The target is a heme oxygenase from Hyphomonadaceae, possibly one domain of it: MITTTEPQRSQDALRFALREETRSDHADSEAAFDRFDVTSRDGLRNFLSAQHIAIESLSEVYPDELPCGLNFDGILGELKSDISSLGGLGPLPTLAFSHMNHSLGVVYVLAGSHLGSKLLLQRVKNSAETQSVAAHAYLKNNHLPEVWKKFLSVASSQNWVDDRSAIVNSAKQTFTLFRQSADWVRREYV
The binder is a 65-residue minibinder, and its starting design reads: SSELYKDVTEEDVKNLRPLYNLVEKRFAELVAEAEKKGPVSDEEKDELYEQAVENIIQAVKKILQ

Modelled complex:
Amino acid sequence: MITTTEPQRSQDALRFALREETRSDHADSEAAFDRFDVTSRDGLRNFLSAQHIAIESLSEVYPDELPCGLNFDGILGELKSDISSLGGLGPLPTLAFSHMNHSLGVVYVLAGSHLGSKLLLQRVKNSAETQSVAAHAYLKNNHLPEVWKKFLSVASSQNWVDDRSAIVNSAKQTFTLFRQSADWVRREYV
Amino acid sequence: SSELYKDVTEEDVKNLRPLYNLVEKRFAELVAEAEKKGPVSDEEKDELYEQAVENIIQAVKKILQ
């Protein structure tokens, strides 16, 4: 009789499959956003505007709550308020995004961005141009870190082997949307 | 202990990519250390990754003070 008492291993590692298989997509998105100097008012405004474009575009494709409690309304409100405090930009577009049923990859990208937000917030809060502006709400939001905790639990508690490729693809497309949003702002306002 | 991660420099904090590279490096170090005691589960790796993130955040905070 084969014992089943040994813990499951690597086949339940959705989070690390996502990290490994989207490494280049993540890097390309980061490179696009690194062109915005968040320690300047204009750079911070452009950064936040690009975030708003991507997240608004997702909200149009996913009008209902996504897995892990991901909801766009609060963070879109924070982005709108922060951008307005920096003088705003004209109307921002939405970009094309195809709805995908395997939306855990969307959750991974958005909620996983909380690391970047925490790091950027330290820079923004310690810069003369941006430390005193009322434009920190998105970067310090508590929503995405809480979604991330739920994502880790969901990713480790189920077997995702059959859905892995589709989930990875949805993450790749989400990173691409963020890169395209940053590229749009750079071309229009930088 | 609360030792700051030493590999973060003032140049590194200017952009996100160097900081993410440092998180990855720190994560690899934490995994290698944990593996000295036996195989590391995927759940343990998640915890070590969050520790690597926090290590880099604390180093960045100190540099920017």
């Amino acid at each position: 009789m084969i014992t089943t008492t040994e813990p499951q291993r690597s086949q339940d590692a959705l989070r690390f499959a996502l990290r490994e298989e989207t490494r280049s997509d993540h890097a390309d998105s980061e490179a696009a956003f690194d062109r915005f100097d968040v320690t300047s008012r204009d750079g911070l405004r452009n950064f936040l505007s690009a975030q708003h474009i991507a997240i608004e575009s997702l909200s149009e494709v996913y009008p209902d709550e996504l897995p892990c409690g991901l909801n766009f309304d609060g963070i879109l409100g924070e982005l709108k308020s922060d951008i307005s405090s920096l003088g705003g930009l004209g109307p921002l577009p939405t970009l094309a995004f195809s709805h995908m049923n395997h939306s855990l990859g969307v959750v991974y990208v958005l909620a996983g961005s909380h690391l970047g937000s925490k790091l950027l917030l330290q820079r923004v809060k310690n810069s003369a141009e941006t430390q005193s502006v009322a434009a920190h709400a998105y970067l310090k939001n508590n929503h995405l870190p809480e979604v991330w905790k739920k994502f880790l639990s969901v990713a480790s508690s189920q077997n995702w082997v059959d859905d892995r490729s589709a989930i990875v693809n949805s993450a790749k497309q989400t990173f691409t949307l963020f890169r395209q949003s940053a590229d749009w702002v750079r071309r229009e306002y930088v | 202990s609360s030792e700051l991660y030493k590999d973060v420099t003032e140049e590194d904090v200017k952009n996100l990519r160097p900081l993410y590279n440092l998180v990855e490096k720190r994560f690899a170090e934490l995994v290698a250390e944990a593996e000295k005691k036996g195989p590391v589960s995927d759940e343990e790796k998640d915890e070590l990754y969050e520790q690597a993130v926090e290590n880099i955040i604390q180093a960045v905070k100190k540099i920017l003070q």

The site lies on the target's helices. It offers three arginines (Arg9, Arg15 and Arg19), two acids (Glu30 and Asp34), a stretch from Leu115 to Asn126 that mixes leucines with polar and charged residues, and a patch formed by Trp148 and Leu152. The binder meets it mainly with its third and fourth helices. On helix 3, Leu16 rests against the target's Leu119 and Leu120, while Glu24 pairs with Arg19. On helix 4, Asp46 forms a salt bridge with Arg15, and Val53, Ile56, Ile57 and Leu64 run along the Leu115 to Asn126 stretch. Every structure here, and every gain, loss or tie, is a computed estimate and not a laboratory measurement.

The first mutant carries Leu16Pro, near the start of binder helix 3. Leu16 covers the target's Leu119 and Leu120, and its backbone hydrogen-bonds to Asp34. With proline there, the design is a poorer predicted binder than the starting design, which remains the running best. The model finds no reliable placement for Pro16, so its new contacts cannot be read. Proline's rigid ring and missing backbone N–H probably disturb a position where the backbone itself meets the target.

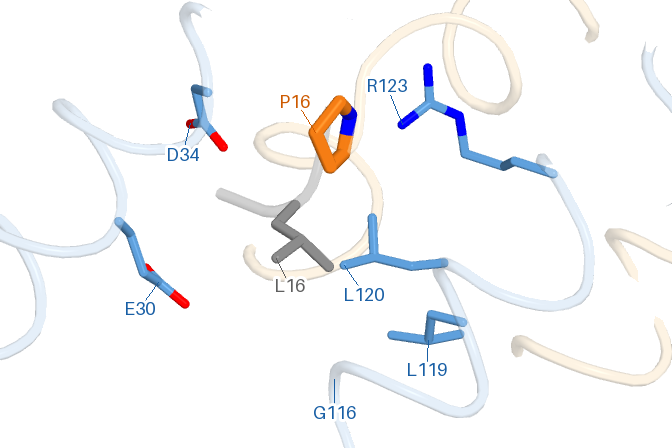
Leu16Pro on the binder, old side chain gray and new one orange, with the target's Glu30, Asp34, Gly116, Leu119, Leu120 and Arg123 in blue. Each close-up shows one of several predicted models, with close polar atoms joined by dashes; a bond that most other predictions lack is treated as absent in the text.

Asp42Leu is the edit in the next mutant, on helix 4. Asp42 makes only light contact with the target's Asp12, Ala13 and Phe16. Predicted binding is essentially unchanged, and the edit is not carried forward. Leu42 now sits against Ala13, a small nonpolar contact that seems to add little.

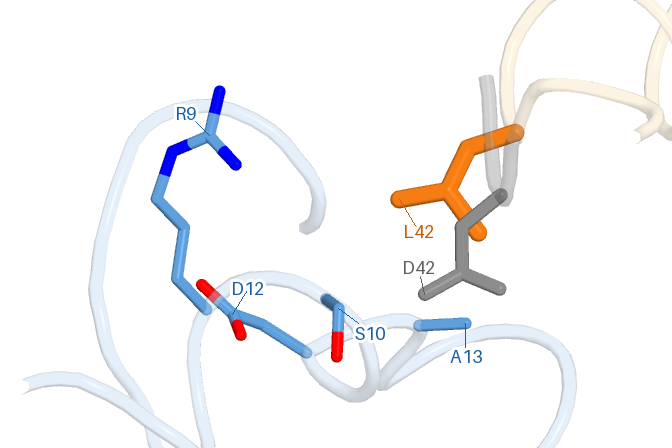
Asp42Leu on the binder, with the target's Arg9, Ser10, Asp12 and Ala13.

Another mutant has Tyr20Met, in the middle of helix 3. Tyr20 lies against the target's His26, Glu30 and Gly116, and its side chain hydrogen-bonds to the backbone of Gly116. The modelled interaction gets stronger with methionine, and this design becomes the running best. Met20 itself keeps only the contact with Glu30, though nearby Asn15 now meets Asp34 and Arg17 meets Glu30. Those new neighbouring contacts may help offset the lost hydrogen bond, but the contacts alone do not fully explain the gain.

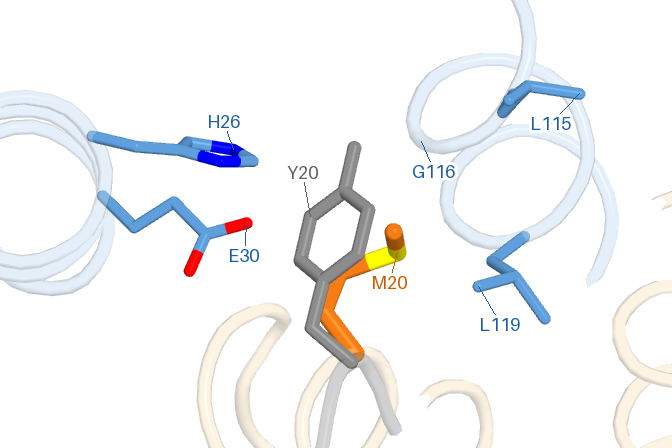
Tyr20Met on the binder, with the target's His26, Glu30, Leu115, Gly116 and Leu119.

Two edits on helix 4 come together in the mutant Asp46Tyr/Ile56Arg. Asp46 holds a salt bridge with the target's Arg15 and touches Leu152, while Ile56 lies against Leu119. This pair is expected to be a much weaker binder than the running best, which stays in place. Neither new side chain is placed reliably. The likely trouble is that tyrosine cannot supply the negative charge that faces Arg15, and arginine brings charge to a leucine contact; the pair does not show which matters more.

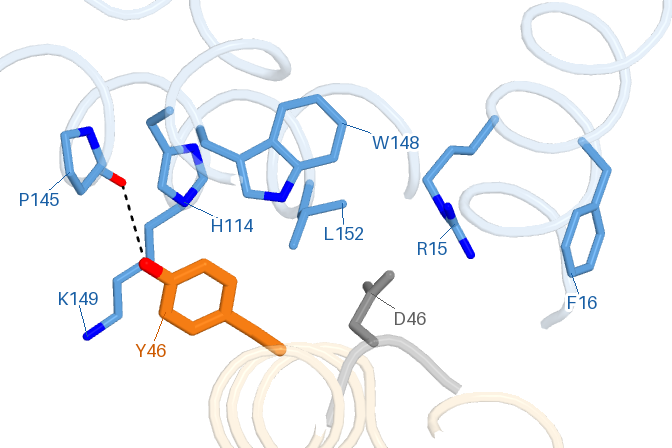
Asp46Tyr on the binder, with the target's Arg15, Phe16, His114, Pro145, Trp148, Lys149 and Leu152.

The mutant Asp42Glu returns to position 42, where aspartate lightly touches the target's Ala13 and Phe16. The edit keeps the charge and lengthens the side chain. By the score it is inferior to the running best and is set aside. Glu42 does gain a salt bridge with Arg15, but Met20 loses Glu30 and Val53 loses Leu115. One new charge pair apparently does not repay the packing lost elsewhere.

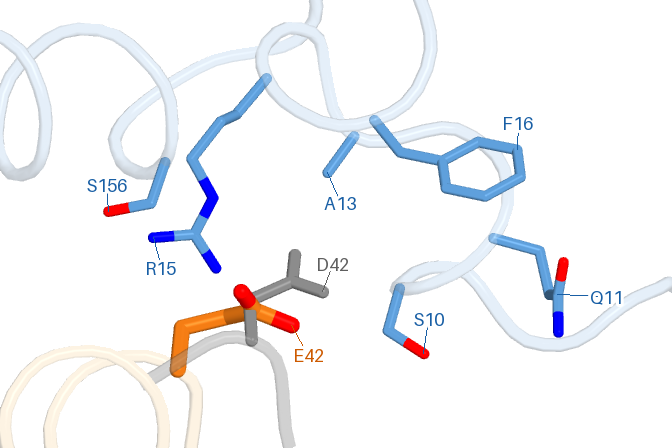
Asp42Glu on the binder, with the target's Ser10, Gln11, Ala13, Arg15, Phe16 and Ser156.

Arg17Asp/Tyr49Phe/Leu64Lys is a triple mutant. Arg17, on helix 3, lies along the target's Glu30 and hydrogen-bonds to Asp34 through its backbone. On helix 4, Tyr49 covers Leu115, and Leu64 nestles against Arg123 and Asn126. Predicted binding is sharply reduced, and the running best does not change. None of the three new side chains settles into a dependable position. Like charges are a plausible cause, since Asp17 would face Glu30 and Asp34 while Lys64 would approach Arg123, but the share of each edit is unknown.

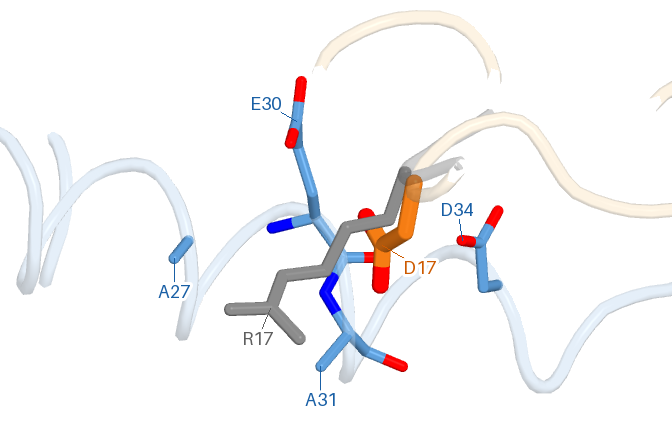
Arg17Asp laid onto the earlier design's pose, with the target's Ala27, Glu30, Ala31 and Asp34.

The mutant Arg17Ala/Ile57Ala trims two side chains. Arg17 has the contacts just described, and Ile57, on helix 4, rests on the target's Lys118, Leu119 and Gln122. This double mutant is a better predicted binder and becomes the running best. Ala17 keeps the backbone hydrogen bond to Asp34, and Ala57 only grazes Leu119 and Gln122. Val53 now reaches Lys118 and Val60 reaches Gln122, while Phe27 loses Phe16 and Lys61 loses Gln122. Smaller side chains may let the neighbouring valines sit closer, though the two edits cannot be credited separately.

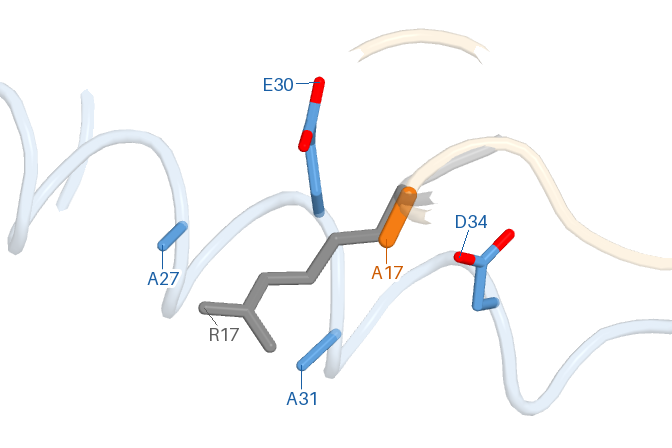
Arg17Ala on the binder, with the target's Ala27, Glu30, Ala31 and Asp34.

Tyr49Trp is tested alone in the following mutant. Tyr49 lies against the target's Leu115. The exchange leaves the modelled interaction weaker, so tyrosine stays. Trp49 still covers Leu115, but Asp42 no longer touches Phe16. Tryptophan's greater bulk may fit less comfortably here, even with the main contact preserved.

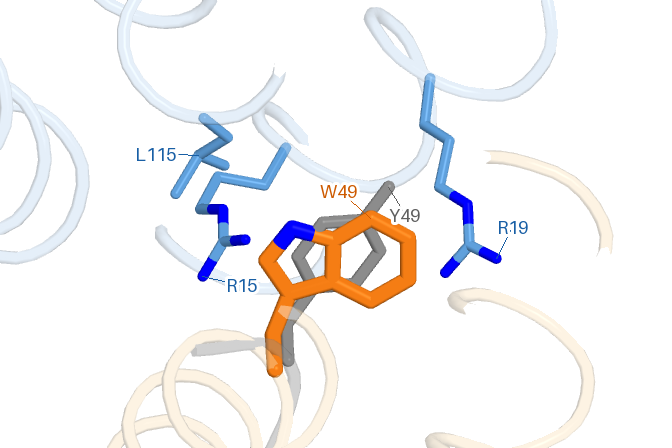
Tyr49Trp on the binder, with the target's Arg15, Arg19 and Leu115.

The next mutant combines Glu10Lys, Asn15Thr and Ile63Val. Only Asn15, in the loop before helix 3, has a lasting contact with the target, against Asp34; Glu10 on helix 2 and Ile63 on helix 4 have none. Together the edits are superior by the score, and all three enter the running best. Thr15 keeps the contact with Asp34, and the other two positions remain without one. The contacts do not explain the improvement, nor can it be assigned to any one edit.

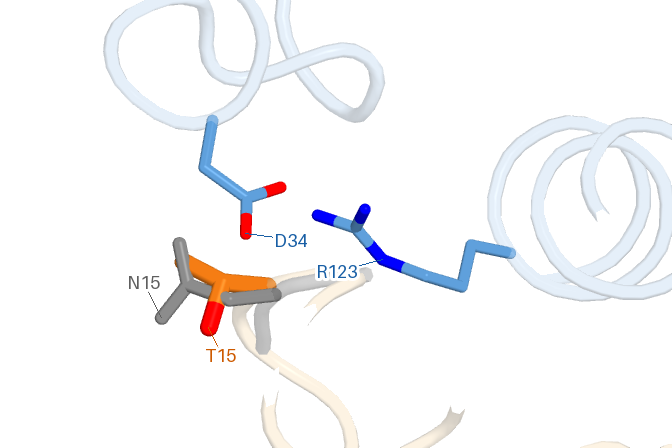
Asn15Thr on the binder, with the target's Asp34 and Arg123.

In the mutant Lys45Ile/Asp46Trp, both edits fall at the start of helix 4. Lys45 sits against the target's Phe16; Asp46 pairs with Arg15 and also touches Phe16 and Leu152. The result is a far poorer predicted binder, and the running best is kept. Trp46 lies on Trp148 and Leu152, but its salt bridge is gone and Ile45 holds no lasting contact. Leu16 gains Gly116, while Met20 loses Glu30 and Asp42 loses Phe16. Aromatic packing seems unable to replace the charge pair with Arg15, although the Lys45 edit may contribute.

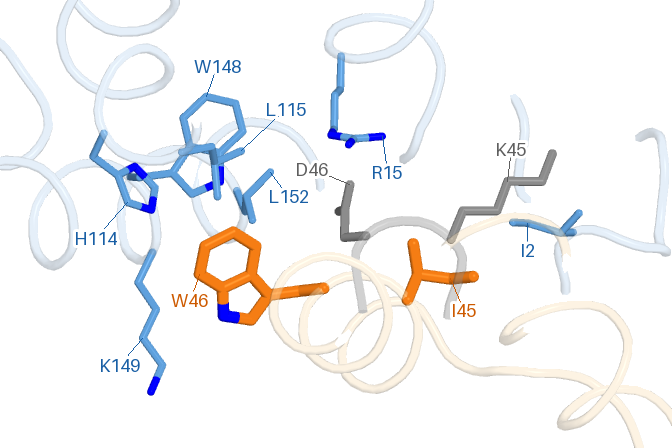
Lys45Ile/Asp46Trp on the binder, with the target's Ile2, Arg15, His114, Leu115, Trp148, Lys149 and Leu152.

Leu16Ala/Glu50Lys/Val53Thr changes three positions in one mutant. Leu16 covers the target's Glu30, Leu119 and Leu120 and keeps its backbone bond to Asp34. Glu50 lightly meets Leu115 and Trp148, and Val53 lies on Leu115 and Lys118. Computed binding drops by a wide margin, so none of the edits is retained. Ala16 preserves the backbone bond and Glu30 but loses both leucines. Lys50 has no stable contact, Thr53 touches Leu115 and Leu119, and Ala17 loses Glu30. The shrunken nonpolar surface at position 16 is a reasonable suspect, but not an isolated one.

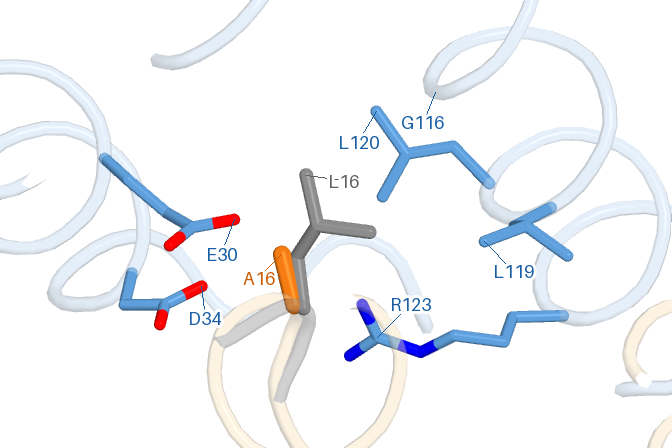
Leu16Ala on the binder, with the target's Glu30, Asp34, Gly116, Leu119, Leu120 and Arg123.

Ala59Val is a single edit on helix 4, at a residue with no lasting contact with the target. This mutant is expected to be a weaker binder than the running best, and alanine remains. Val59 makes no target contact either. Leu16 gains Gly116 and Glu50 gains a salt bridge with Lys118, while Ala17 loses Glu30. These shifts do not explain the decline.

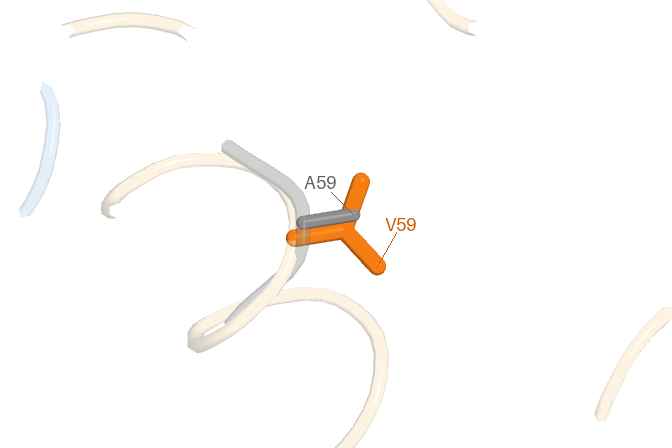
Ala59Val on the binder, with no target residue close enough to be drawn.

Pro18Gly/Asn21Lys puts two edits on helix 3, where neither Pro18 nor Asn21 holds a lasting target contact. Predicted binding is improved, and the double mutant becomes the running best. Gly18 and Lys21 make no steady contacts of their own. Leu16 moves from Leu119 to Gly116, and Ala17 loses Glu30. The contacts leave the gain unexplained, and the edits are not separated.

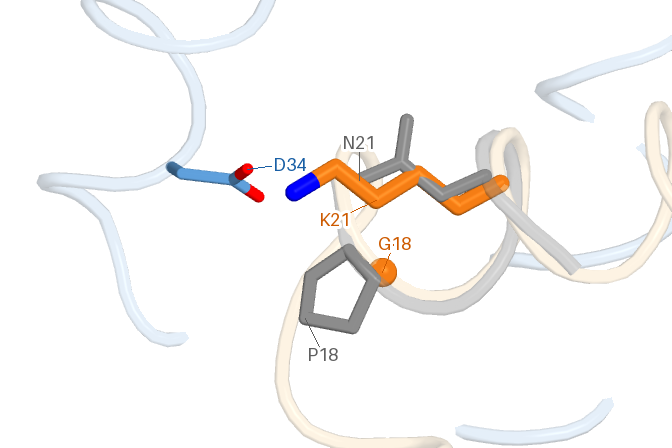
Pro18Gly/Asn21Lys on the binder, with the target's Asp34.

Position 16 is edited again in the mutant Leu16Ser. Leu16 now covers the target's Glu30, Gly116 and Leu120, with its backbone still bonded to Asp34. Serine makes a poorer predicted binder, and leucine is kept. Ser16 retains Glu30 and the backbone bond and adds a side-chain hydrogen bond to Asp34, while Asp42 gains Ser10. The extra polar bond probably cannot make up for the nonpolar contact lost at Leu120.

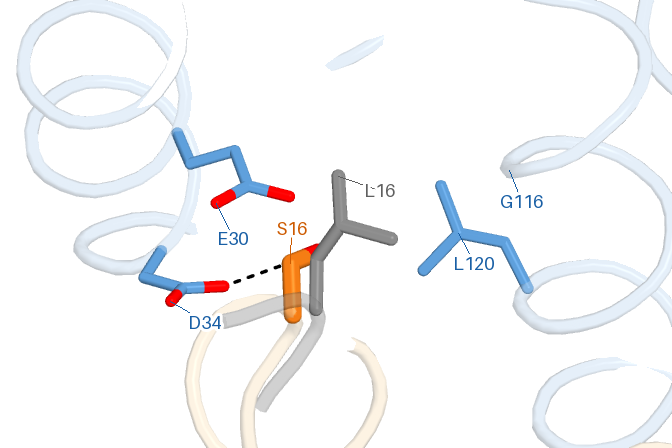
Leu16Ser on the binder, with the target's Glu30, Asp34, Gly116 and Leu120.

The mutant Tyr5Pro alters helix 1, at a tyrosine that has no lasting contact with the target. The score hardly moves, and the running best keeps Tyr5. Pro5 makes no target contact either, which is consistent with a position remote from the interface.

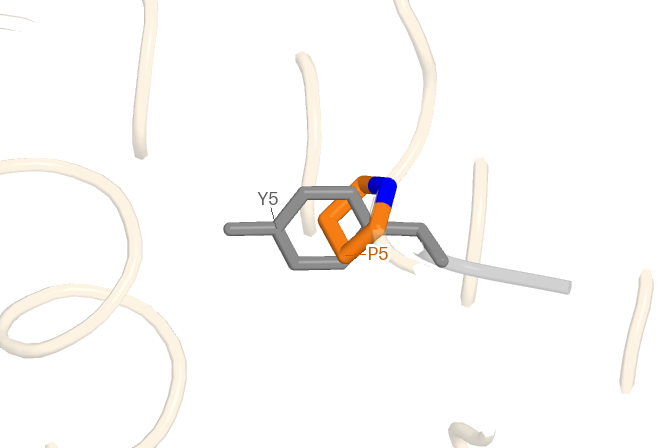
Tyr5Pro on the binder, with no target residue close enough to be drawn.

The best design overall is therefore the one completed by Pro18Gly/Asn21Lys. It also carries Tyr20Met, Arg17Ala/Ile57Ala and Glu10Lys/Asn15Thr/Ile63Val, and it is a far better predicted binder than the starting design.

The final sequence is: SSELYKDVTKEDVKTLAGLMKLVEKRFAELVAEAEKKGPVSDEEKDELYEQAVENIAQAVKKVLQ

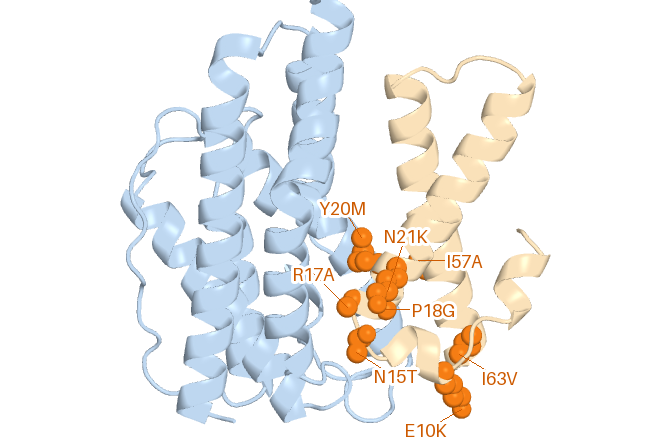
The whole final complex, target pale blue and binder pale orange, with the side chains that differ from the start as orange spheres.

For this target, the predictions favor a binder that keeps a sizeable nonpolar side chain at position 16. Leucine there faces Gly116 and Leu120, and proline and serine are each worse alone; alanine fails too, though alongside other edits. Position 46 favors aspartate, which answers Arg15; tyrosine and tryptophan both fare far worse, each with a second edit present. Glu24 offers a similar charge match to Arg19, but it is never varied.

Along helix 4, Tyr49, Val53, Ile56 and Leu64 supply the surface that meets Leu115 to Asn126. Tryptophan at 49 is worse by itself, while the evidence against phenylalanine there, threonine at 53, arginine at 56 and lysine at 64 comes only from combined edits. On helix 3, methionine is favored over tyrosine at position 20. Alanine at 17 is acceptable together with alanine at 57, whereas aspartate at 17, facing Glu30 and Asp34, appears in a failed triple.

The main things to avoid are losing the negative charge opposite Arg15, shrinking or making polar the side chain at 16, and assuming that any added contact helps: glutamate at 42 gains a salt bridge and still scores worse. Positions away from the target also deserve care, since valine at 59 is unfavorable without ever touching it.